User: The target is a bacterial excinuclease ABC C subunit domain protein.

Target sequence: MTKKGYVYILSNPRKTVLYTGVTGNLGKQVFAHKNKIAEGFTRSYDCNDLVYYEIKDSLEKAQVREKEIQSECRLGKEALIKRFNPEWKDLSDELLAIKKR

Starting nanobody, numbered sequentially along the chain: QVQLVESGGGLVQAGGSLRLSCAASGRTSEVYMYGWYRQAPGKQRELVAAITTAGIIEYGDFVKGRFTISRGNAKNTVYLQMNSLSVEDTAVYYCAAQRRFDPIDDDDDDDANTYWGQGTQVTVSS

Predicted complex (target, then binder):
Amino acid sequence: MTKKGYVYILSNPRKTVLYTGVTGNLGKQVFAHKNKIAEGFTRSYDCNDLVYYEIKDSLEKAQVREKEIQSECRLGKEALIKRFNPEWKDLSDELLAIKKR
Amino acid sequence: QVQLVESGGGLVQAGGSLRLSCAASGRTSEVYMYGWYRQAPGKQRELVAAITTAGIIEYGDFVKGRFTISRGNAKNTVYLQMNSLSVEDTAVYYCAAQRRFDPIDDDDDDDANTYWGQGTQVTVSS
């Protein structure tokens, strides 16, 4: 069984703080951040907007990519986001089931 | 439930091209991402290409610009254009669809939220 890995970047509403993370289940992780279930840095700095992600064939490859992205300066991370999501939209709604009621 | 039907596989000479199609039906509104995966005998299944409903595209490292994933006008069809094929591209190619995360359906396994087609064989001869 091959499990996918995801590397992602979250932002606060003012787009002044970026957080890079890795997960085996992007939808679940995004849900946890949006509902403030996730502990630590992102909760403390209101980093809950999903602005970037990549899909990798394994968690291990996603972890390698995470370290590469974390080693980038702020401008480097912004360049990734600009190519992927130039409007810096919160992409989380695409990944989550929508309830009408 | 989402049903996926692949077509377009077959035998092709090295250097040639093939276009794979995947027709999706059922509850396709639950899908946020479609993908092509491949599996050669004795190897693990690997990502070839993925496209999200927002138009975000990823390719496997081995693709090196040779393949292009796209969605049809009706959005229920996904294509994989494969150019410059080599013997190493010989595999069964599977269409996959990833369902959006639903907290009510509390499944921790990402693979359980993935629908798969039956696969189509691509054979590249030298």
């Amino acid at each position: 069984m091959t499990k996918k890995g995801y590397v992602y970047i979250l932002s606060n509403p003012r787009k002044t703080v970026l957080y890079t993370g890795v997960t085996g289940n992007l939808g679940k992780q995004v849900f946890a951040h949006k509902n403030k279930i996730a502990e630590g840095f992102t909760r403390s700095y209101d980093c809950n907007d999903l602005v970037y992600y990549e899909i990798k064939d394994s968690l291990e490859k996603a972890q390698v990519r995470e370290k590469e992205i974390q080693s980038e300066c702020r401008l480097g991370k912004e360049a990734l986001i600009k190519r992927f999501n130039p409007e810096w939209k919160d992409l989380s709604d695409e990944l989550l089931a929508i309830k009408k009621r | 439930q989402v049903q996926l039907v692949e077509s377009g596989g077959g035998l092709v000479q090295a250097g040639g091209s093939l276009r794979l199609s995947c027709a999706a039906s059922g509850r396709t509104s639950e899908v946020y991402m479609y993908g092509w995966y491949r599996q050669a005998p004795g190897k693990q299944r690997e990502l070839v290409a993925a496209i999200t409903t927002a138009g975000i595209i990823e390719y496997g490292d081995f693709v090196k610009g040779r393949f292009t994933i796209s969605r049809g006008n009706a959005k229920n069809t996904v294509y994989l254009q494969m150019n410059s094929l080599s013997v190493e591209d010989t595999a069964v190619y599977y269409c996959a669809a990833q369902r959006r995360f639903d907290p009510i359906d509390d499944d921790d396994d990402d693979d359980a939220n993935t629908y798969w087609g039956q696969g189509t064989q691509v054979t590249v001869s030298s």

Every structure and binding outcome here comes from prediction rather than measurement.

What happens when binder Asp109 goes to Ile?

Expert: Asp109, in CDR3, has no lasting contact with the target. Predicted affinity falls, and the starting design remains the incumbent. The mutant cannot be placed reliably, and no direct contact explains the loss.

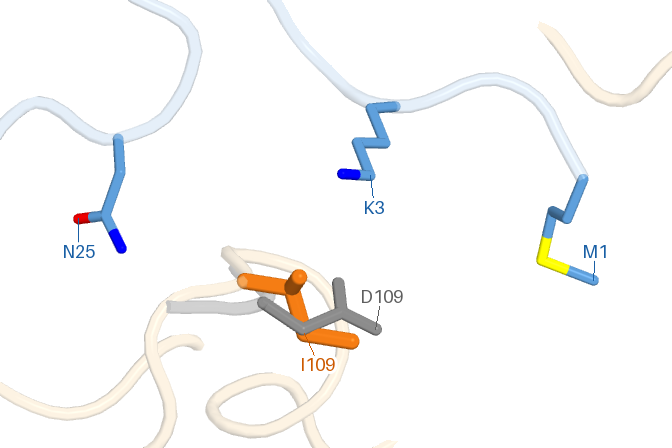
Binder Asp109 to Ile, with the old side chain gray, the new one orange, and target Met1, Lys3 and Asn25 blue. Dashes in these pictures mark polar contacts in a single prediction; the description keeps to bonds found in a majority of the models.

User: What about its neighbours, Asp108 to Arg and Asp110 to Tyr?

Expert: Asp108 forms a salt bridge with target Lys28 and a backbone hydrogen bond to Asn25, while Asp110 pairs with target Lys4 and hydrogen-bonds to Tyr6. Predicted binding is much weaker, with no dependable pose. Removing both acids and putting a positive charge near the lysines probably hurts, though neither mutation is isolated.

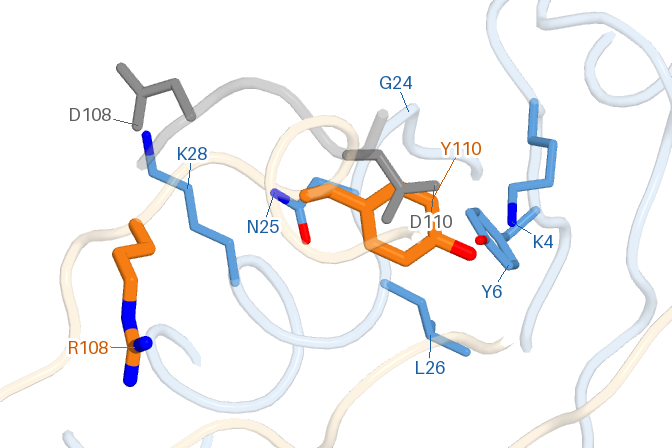
Asp108 to Arg and Asp110 to Tyr, overlaid on the incumbent's pose beside target Lys4, Tyr6 and Lys28.

User: And Thr52 to Ile with Phe101 to Ile?

Expert: Thr52 in CDR2 only grazes target Tyr53. Phe101 in CDR3 nestles among target Gly27, Lys28, Phe31 and Leu96, with backbone hydrogen bonds to Leu95 and Ala97. The predicted loss is large, and the pose becomes uncertain. Isoleucine may fill the ring's space poorly, but either mutation could contribute.

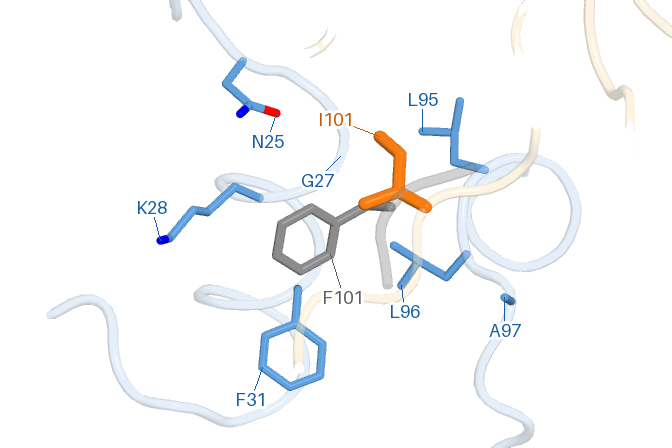
Phe101 to Ile, with target Gly27, Lys28, Phe31 and Leu96.

User: How does Asp102 to Ile with Asp108 to Gln fare?

Expert: In CDR3, Asp102 touches target Ala97 and pairs with Lys99, while binder Asp108 pairs with target Lys28. Predicted affinity falls, so the incumbent stays. No trustworthy pose emerges, but neutral side chains cannot keep those salt bridges, a plausible cost.

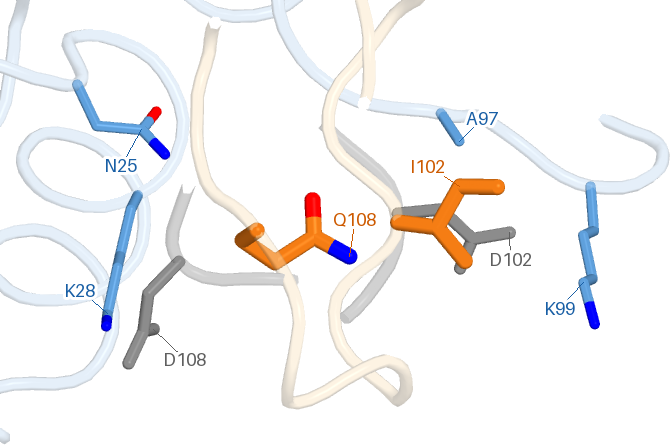
Asp102 to Ile and Asp108 to Gln, with target Asn25, Lys28, Ala97 and Lys99.

User: What about Phe101 to Tyr with Ile104 to Thr?

Expert: Phe101 occupies the patch around target Phe31, and Ile104, also in CDR3, leans on target Lys99. Predicted affinity rises sharply, and both mutations enter the incumbent. Tyr101 keeps the same partners, while Thr104 makes no persistent contact. Elsewhere, binder Asp109 gains a salt bridge to target Lys3, and the binder's Ala54 backbone and Thr114 gain hydrogen bonds to target Glu94 and Lys4, respectively. The nanobody may settle better overall, but neither mutation can take sole credit.

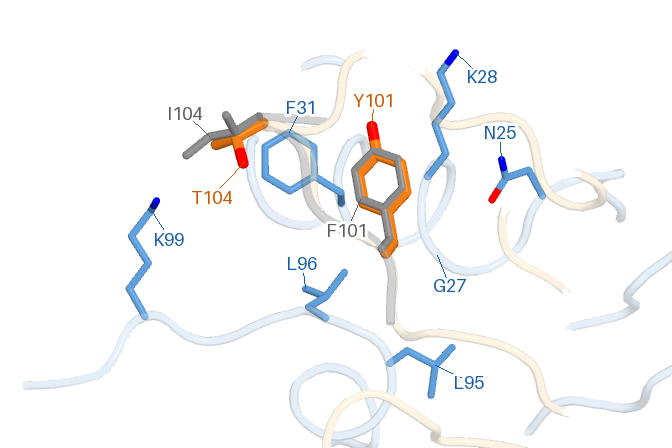
Phe101 to Tyr and Ile104 to Thr, with target Lys28, Phe31, Leu96 and Lys99.

User: What does Glu58 to Gln do?

Expert: Glu58 in CDR2 pairs with target Lys56 but also sits near the target's acidic Glu54. Predicted binding is stronger, and Gln58 is carried forward. It hydrogen-bonds to the backbone of target Tyr53 and Ile55 and rests against Ile55 and Phe84. The amide removes a repulsion and can donate hydrogen bonds, which apparently outweighs the lost salt bridge.

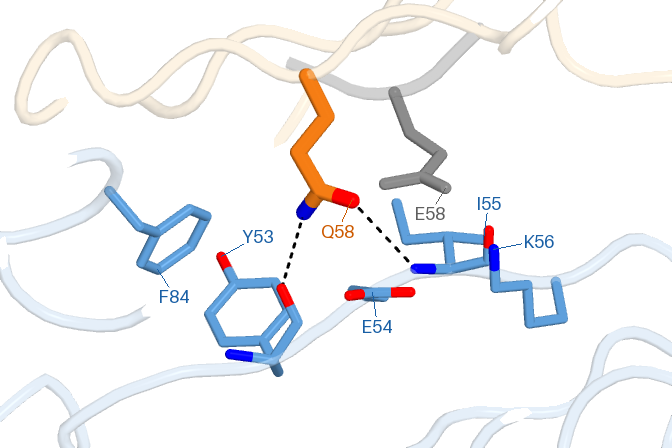
Glu58 to Gln, with target Tyr53, Glu54, Ile55, Lys56 and Phe84.

User: And Thr52 to Asn with Tyr101 to Trp?

Expert: Thr52 now touches target Glu94, and Tyr101 lies against target Phe31 and its surroundings. The result is a predicted loss. Asn52 hydrogen-bonds to target Tyr53, Trp101 keeps tyrosine's partners, and binder Ile56 reaches target Asn85. These contacts offer no clear explanation.

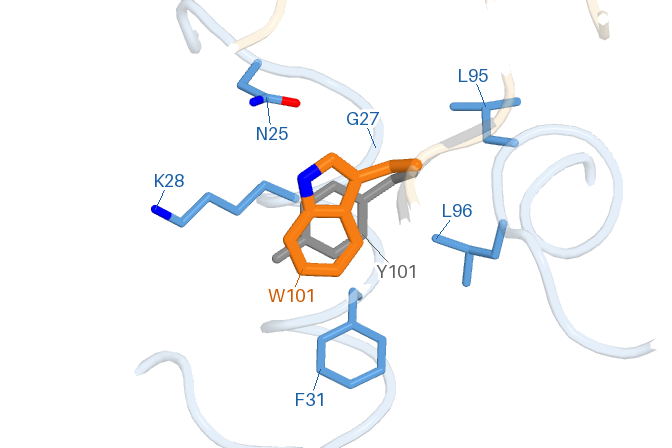
Tyr101 to Trp, with target Gly27, Lys28, Phe31 and Leu96.

User: What about Tyr101 to Leu alone?

Expert: The tyrosine touches target Gly27, Lys28, Phe31 and Leu96. Predicted affinity falls steeply. Leu101 keeps the backbone hydrogen bonds but no longer reaches target Phe31 or Leu96, and nearby contacts shift, with binder Asp108 losing its bond to target Asn25. A broad aromatic ring probably spans this patch and steadies the loop better than leucine can.

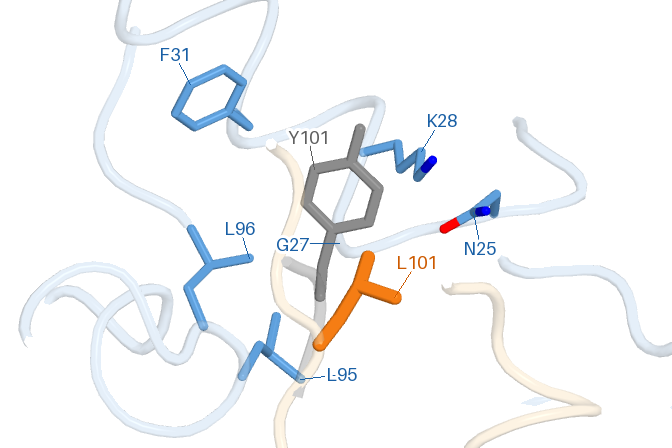
Tyr101 to Leu, with target Gly27, Lys28, Phe31 and Leu96.

User: How about Asp102 to Tyr?

Expert: In the incumbent, Asp102 touches only target Ala97. Predicted binding is weaker. Tyr102 adds contacts with target Lys99 and Lys100, while binder Thr114 loses its hydrogen bond to target Lys4. An acid may suit these lysine-rich surroundings better than a bulky ring.

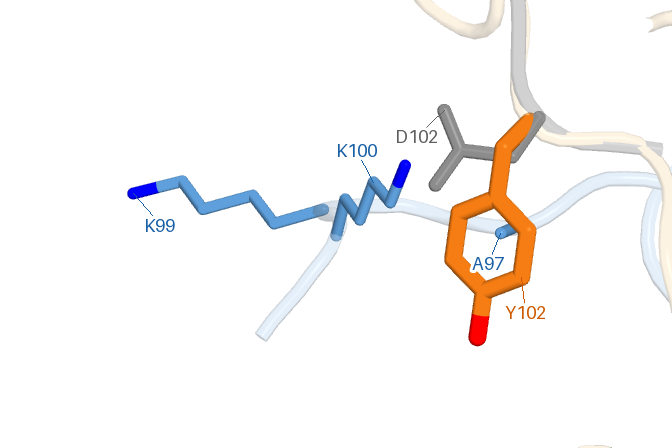
Asp102 to Tyr, with target Ala97, Lys99 and Lys100.

User: What follows from Arg100 to Ile with Asp110 to Tyr?

Expert: Arg100 in CDR3 lies along target Glu94 through Ala97 and hydrogen-bonds to the Glu94 backbone. Binder Asp110 engages target Lys4, Tyr6 and Asn25. This mutant shows a large predicted loss. Ile100 retains only target Leu95 and Ala97, and Tyr110 still bonds to target Tyr6 but merely touches Lys4. Losing the arginine's hydrogen bond and the aspartate's salt bridge may both matter.

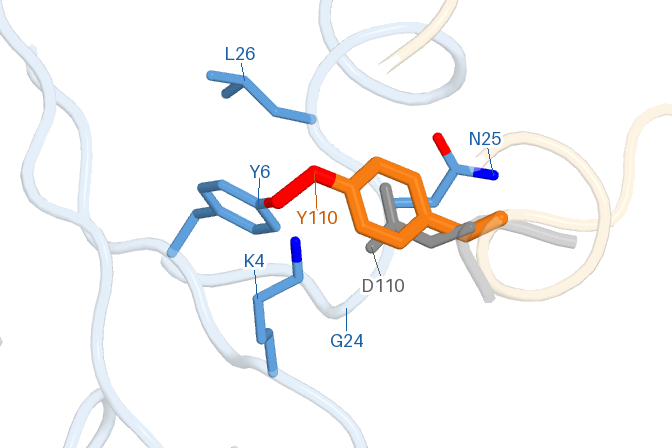
Asp110 to Tyr, with target Lys4, Tyr6 and Asn25.

User: And Met33 to Trp with Thr114 to Lys?

Expert: Met33 in CDR1 rests on target Ile55, and Thr114 in CDR3 hydrogen-bonds to target Lys4. Predicted binding is far weaker. Trp33 keeps its partner, but Lys114 puts a positive charge beside target Lys4, and binder Gln98 and Ala54 lose their hydrogen bonds to the target. Repulsion, added bulk or both could be responsible.

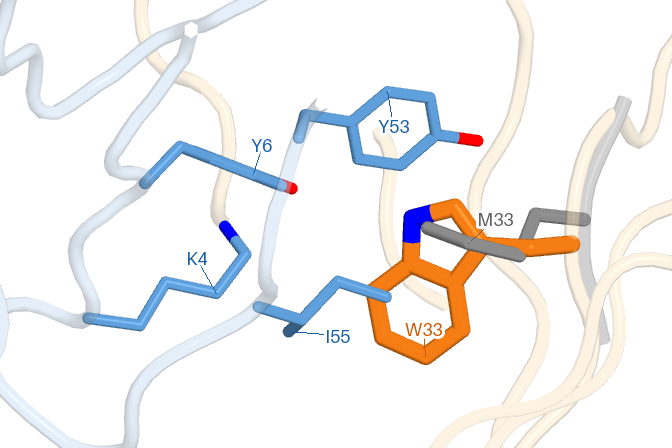
Met33 to Trp, with target Lys4, Tyr6, Tyr53 and Ile55.

User: What does Arg100 to Pro do?

Expert: Arg100 bonds to the backbone of target Glu94 and follows the chain to Ala97. Predicted affinity falls. Pro100 keeps target Leu95, Leu96 and Ala97 but loses Glu94, as does the backbone of binder Ala54. Proline cannot donate a hydrogen bond and restricts the loop's shape, either of which may explain this.

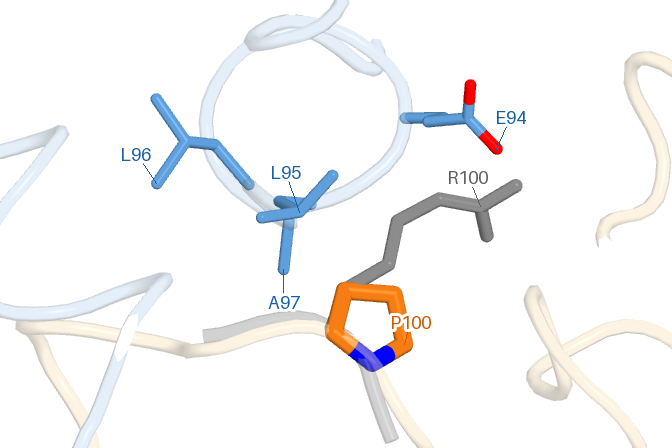
Arg100 to Pro, with target Glu94, Leu95, Leu96 and Ala97.

User: And Asp110 to Ile?

Expert: Asp110 pairs with target Lys4, hydrogen-bonds to Tyr6 and touches Asn25. Predicted binding weakens. Ile110 only rests against target Tyr6. Binder Tyr37 picks up a hydrogen bond to target Lys4, but binder Thr114 and Gln58 lose theirs to target Lys4 and Tyr53, respectively. A carboxylate seems to suit this spot because it serves the lysine and tyrosine together.

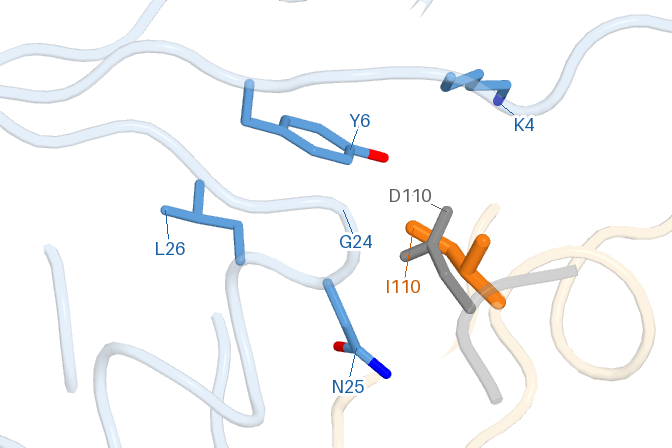
Asp110 to Ile, with target Lys4, Tyr6 and Asn25.

User: How does Gln58 to Lys with Asp108 to Leu fare?

Expert: Gln58 bonds to the target strand at Tyr53 and Ile55, and Asp108 holds target Lys28 and Asn25. Predicted affinity falls a long way, and the binder's placement is unreliable. Giving up both the amide and the acid is a likely cause, with each one's share unknown.

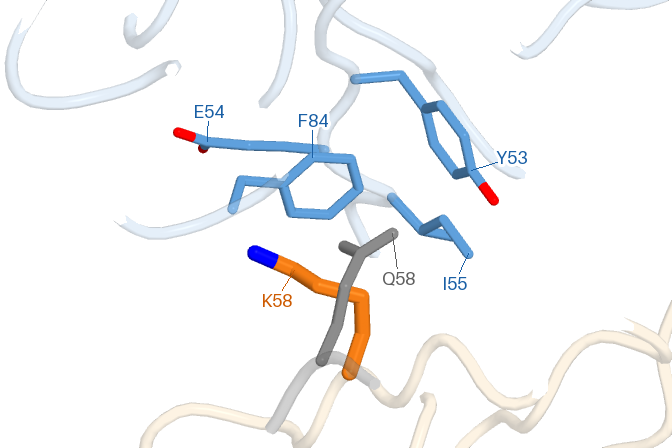
Gln58 to Lys, with target Tyr53, Glu54, Ile55 and Phe84.

User: What about Thr52 to Leu with Asp111 to Gly?

Expert: Thr52 touches target Glu94, and Asp111 in CDR3 touches target Lys3. A large predicted loss follows. Leu52 meets target Tyr53 instead, Gly111 has no stable partner, and binder Gln58 loses its hold on target Tyr53 and Phe84. Leucine may crowd CDR2 while glycine loosens CDR3, but the effects cannot be separated.

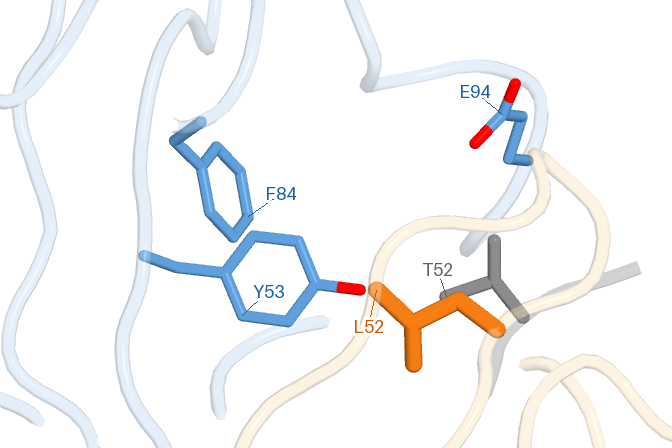
Thr52 to Leu, with target Tyr53, Phe84 and Glu94.

User: And Gln98 to Glu with Tyr101 to Ile?

Expert: Gln98 in CDR3 hydrogen-bonds to target Lys4, and Tyr101 covers the patch around target Phe31. Predicted binding is much weaker. Glu98 gains a salt bridge to target Lys4 and a hydrogen bond to Tyr6, yet binder Ile101 misses target Phe31. The resemblance to the Leu101 mutant points to the missing ring, without excluding a cost from Glu98.

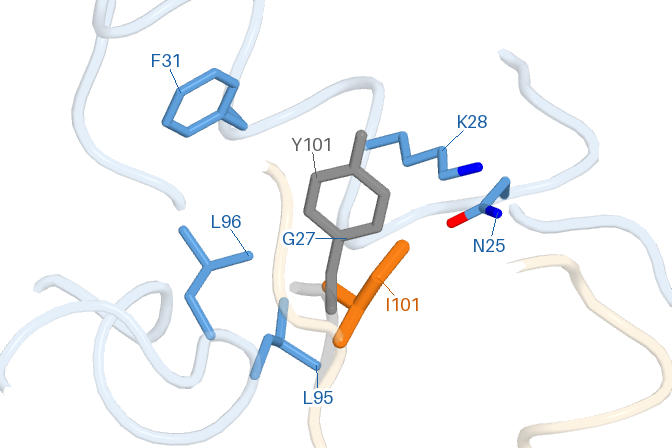
Tyr101 to Ile, with target Gly27, Lys28, Phe31 and Leu96.

User: What about Ala54 to Asn with Ile56 to Arg?

Expert: Both lie in CDR2, where the Ala54 backbone bonds to target Glu94 and Ile56 sits against target Phe84 and Leu91. There is a predicted gain, making this mutant the incumbent. Asn54 touches target Glu94 without that backbone bond. Arg56 keeps the hydrophobic contacts and adds a hydrogen bond to target Asn85 and a salt bridge to Glu94. Its long stem and charged tip plausibly suit this mixed surface, although Asn54 may contribute.

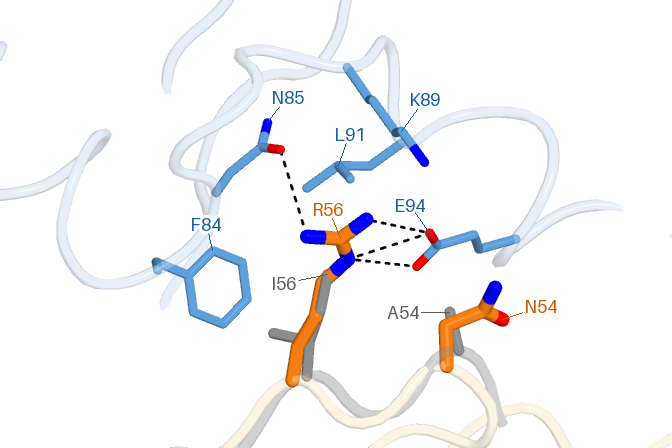
Ala54 to Asn and Ile56 to Arg, with target Phe84, Asn85, Leu91 and Glu94.

User: What does Arg56 to Phe do?

Expert: Arg56 engages target Phe84, Asn85, Leu91 and Glu94. Predicted affinity falls, so arginine stays. Phe56 touches target Phe84, Asn85 and Leu91 but forms neither the hydrogen bond nor the salt bridge. Binder Tyr32 and Thr52 gain contacts with target Glu94, apparently too little to replace arginine's polar interactions.

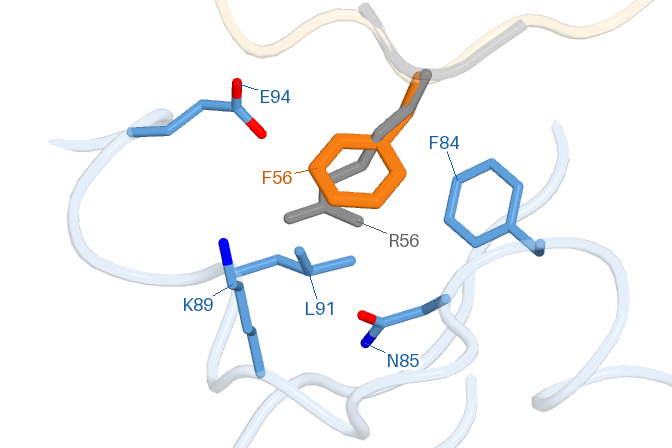
Arg56 to Phe, with target Phe84, Asn85, Leu91 and Glu94.

User: Which design comes out best overall?

Expert: It carries Ala54 to Asn, Ile56 to Arg, Glu58 to Gln, Phe101 to Tyr and Ile104 to Thr. Its predicted binding is much stronger than the starting design's, and its interface is modelled with confidence.

Final sequence: QVQLVESGGGLVQAGGSLRLSCAASGRTSEVYMYGWYRQAPGKQRELVAAITTNGRIQYGDFVKGRFTISRGNAKNTVYLQMNSLSVEDTAVYYCAAQRRYDPTDDDDDDDANTYWGQGTQVTVSS

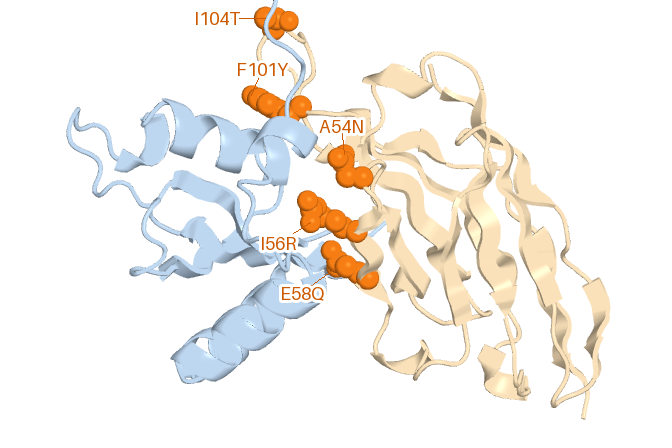
The final complex, with the target pale blue, the binder pale orange and side chains that differ from the start as orange spheres.

User: What does this target want from a binder?

Expert: In CDR3, the predictions favor an aromatic ring at position 101 that reaches target Phe31 and Leu96, with tyrosine in the best design. Beside it, they favor Arg100 bonding to the backbone of target Glu94. The acidic stretch from binder Asp108 to Asp111 complements target Lys3, Lys4 and Lys28, with binder Gln98 and Thr114 adding hydrogen bonds.

In CDR2, they favor a neutral amide at position 58 to meet the target strand, and arginine at 56 to cover target Phe84 and Leu91 while pairing with Glu94.

They argue against aliphatic residues at binder position 101, proline at 100, tyrosine at 102, an acid at 58 and stripping charge from the acidic stretch. Tryptophan at 33 or 101, lysine at 58 or 114 and replacements for Thr52 also look unfavorable, though that evidence comes only from paired mutations.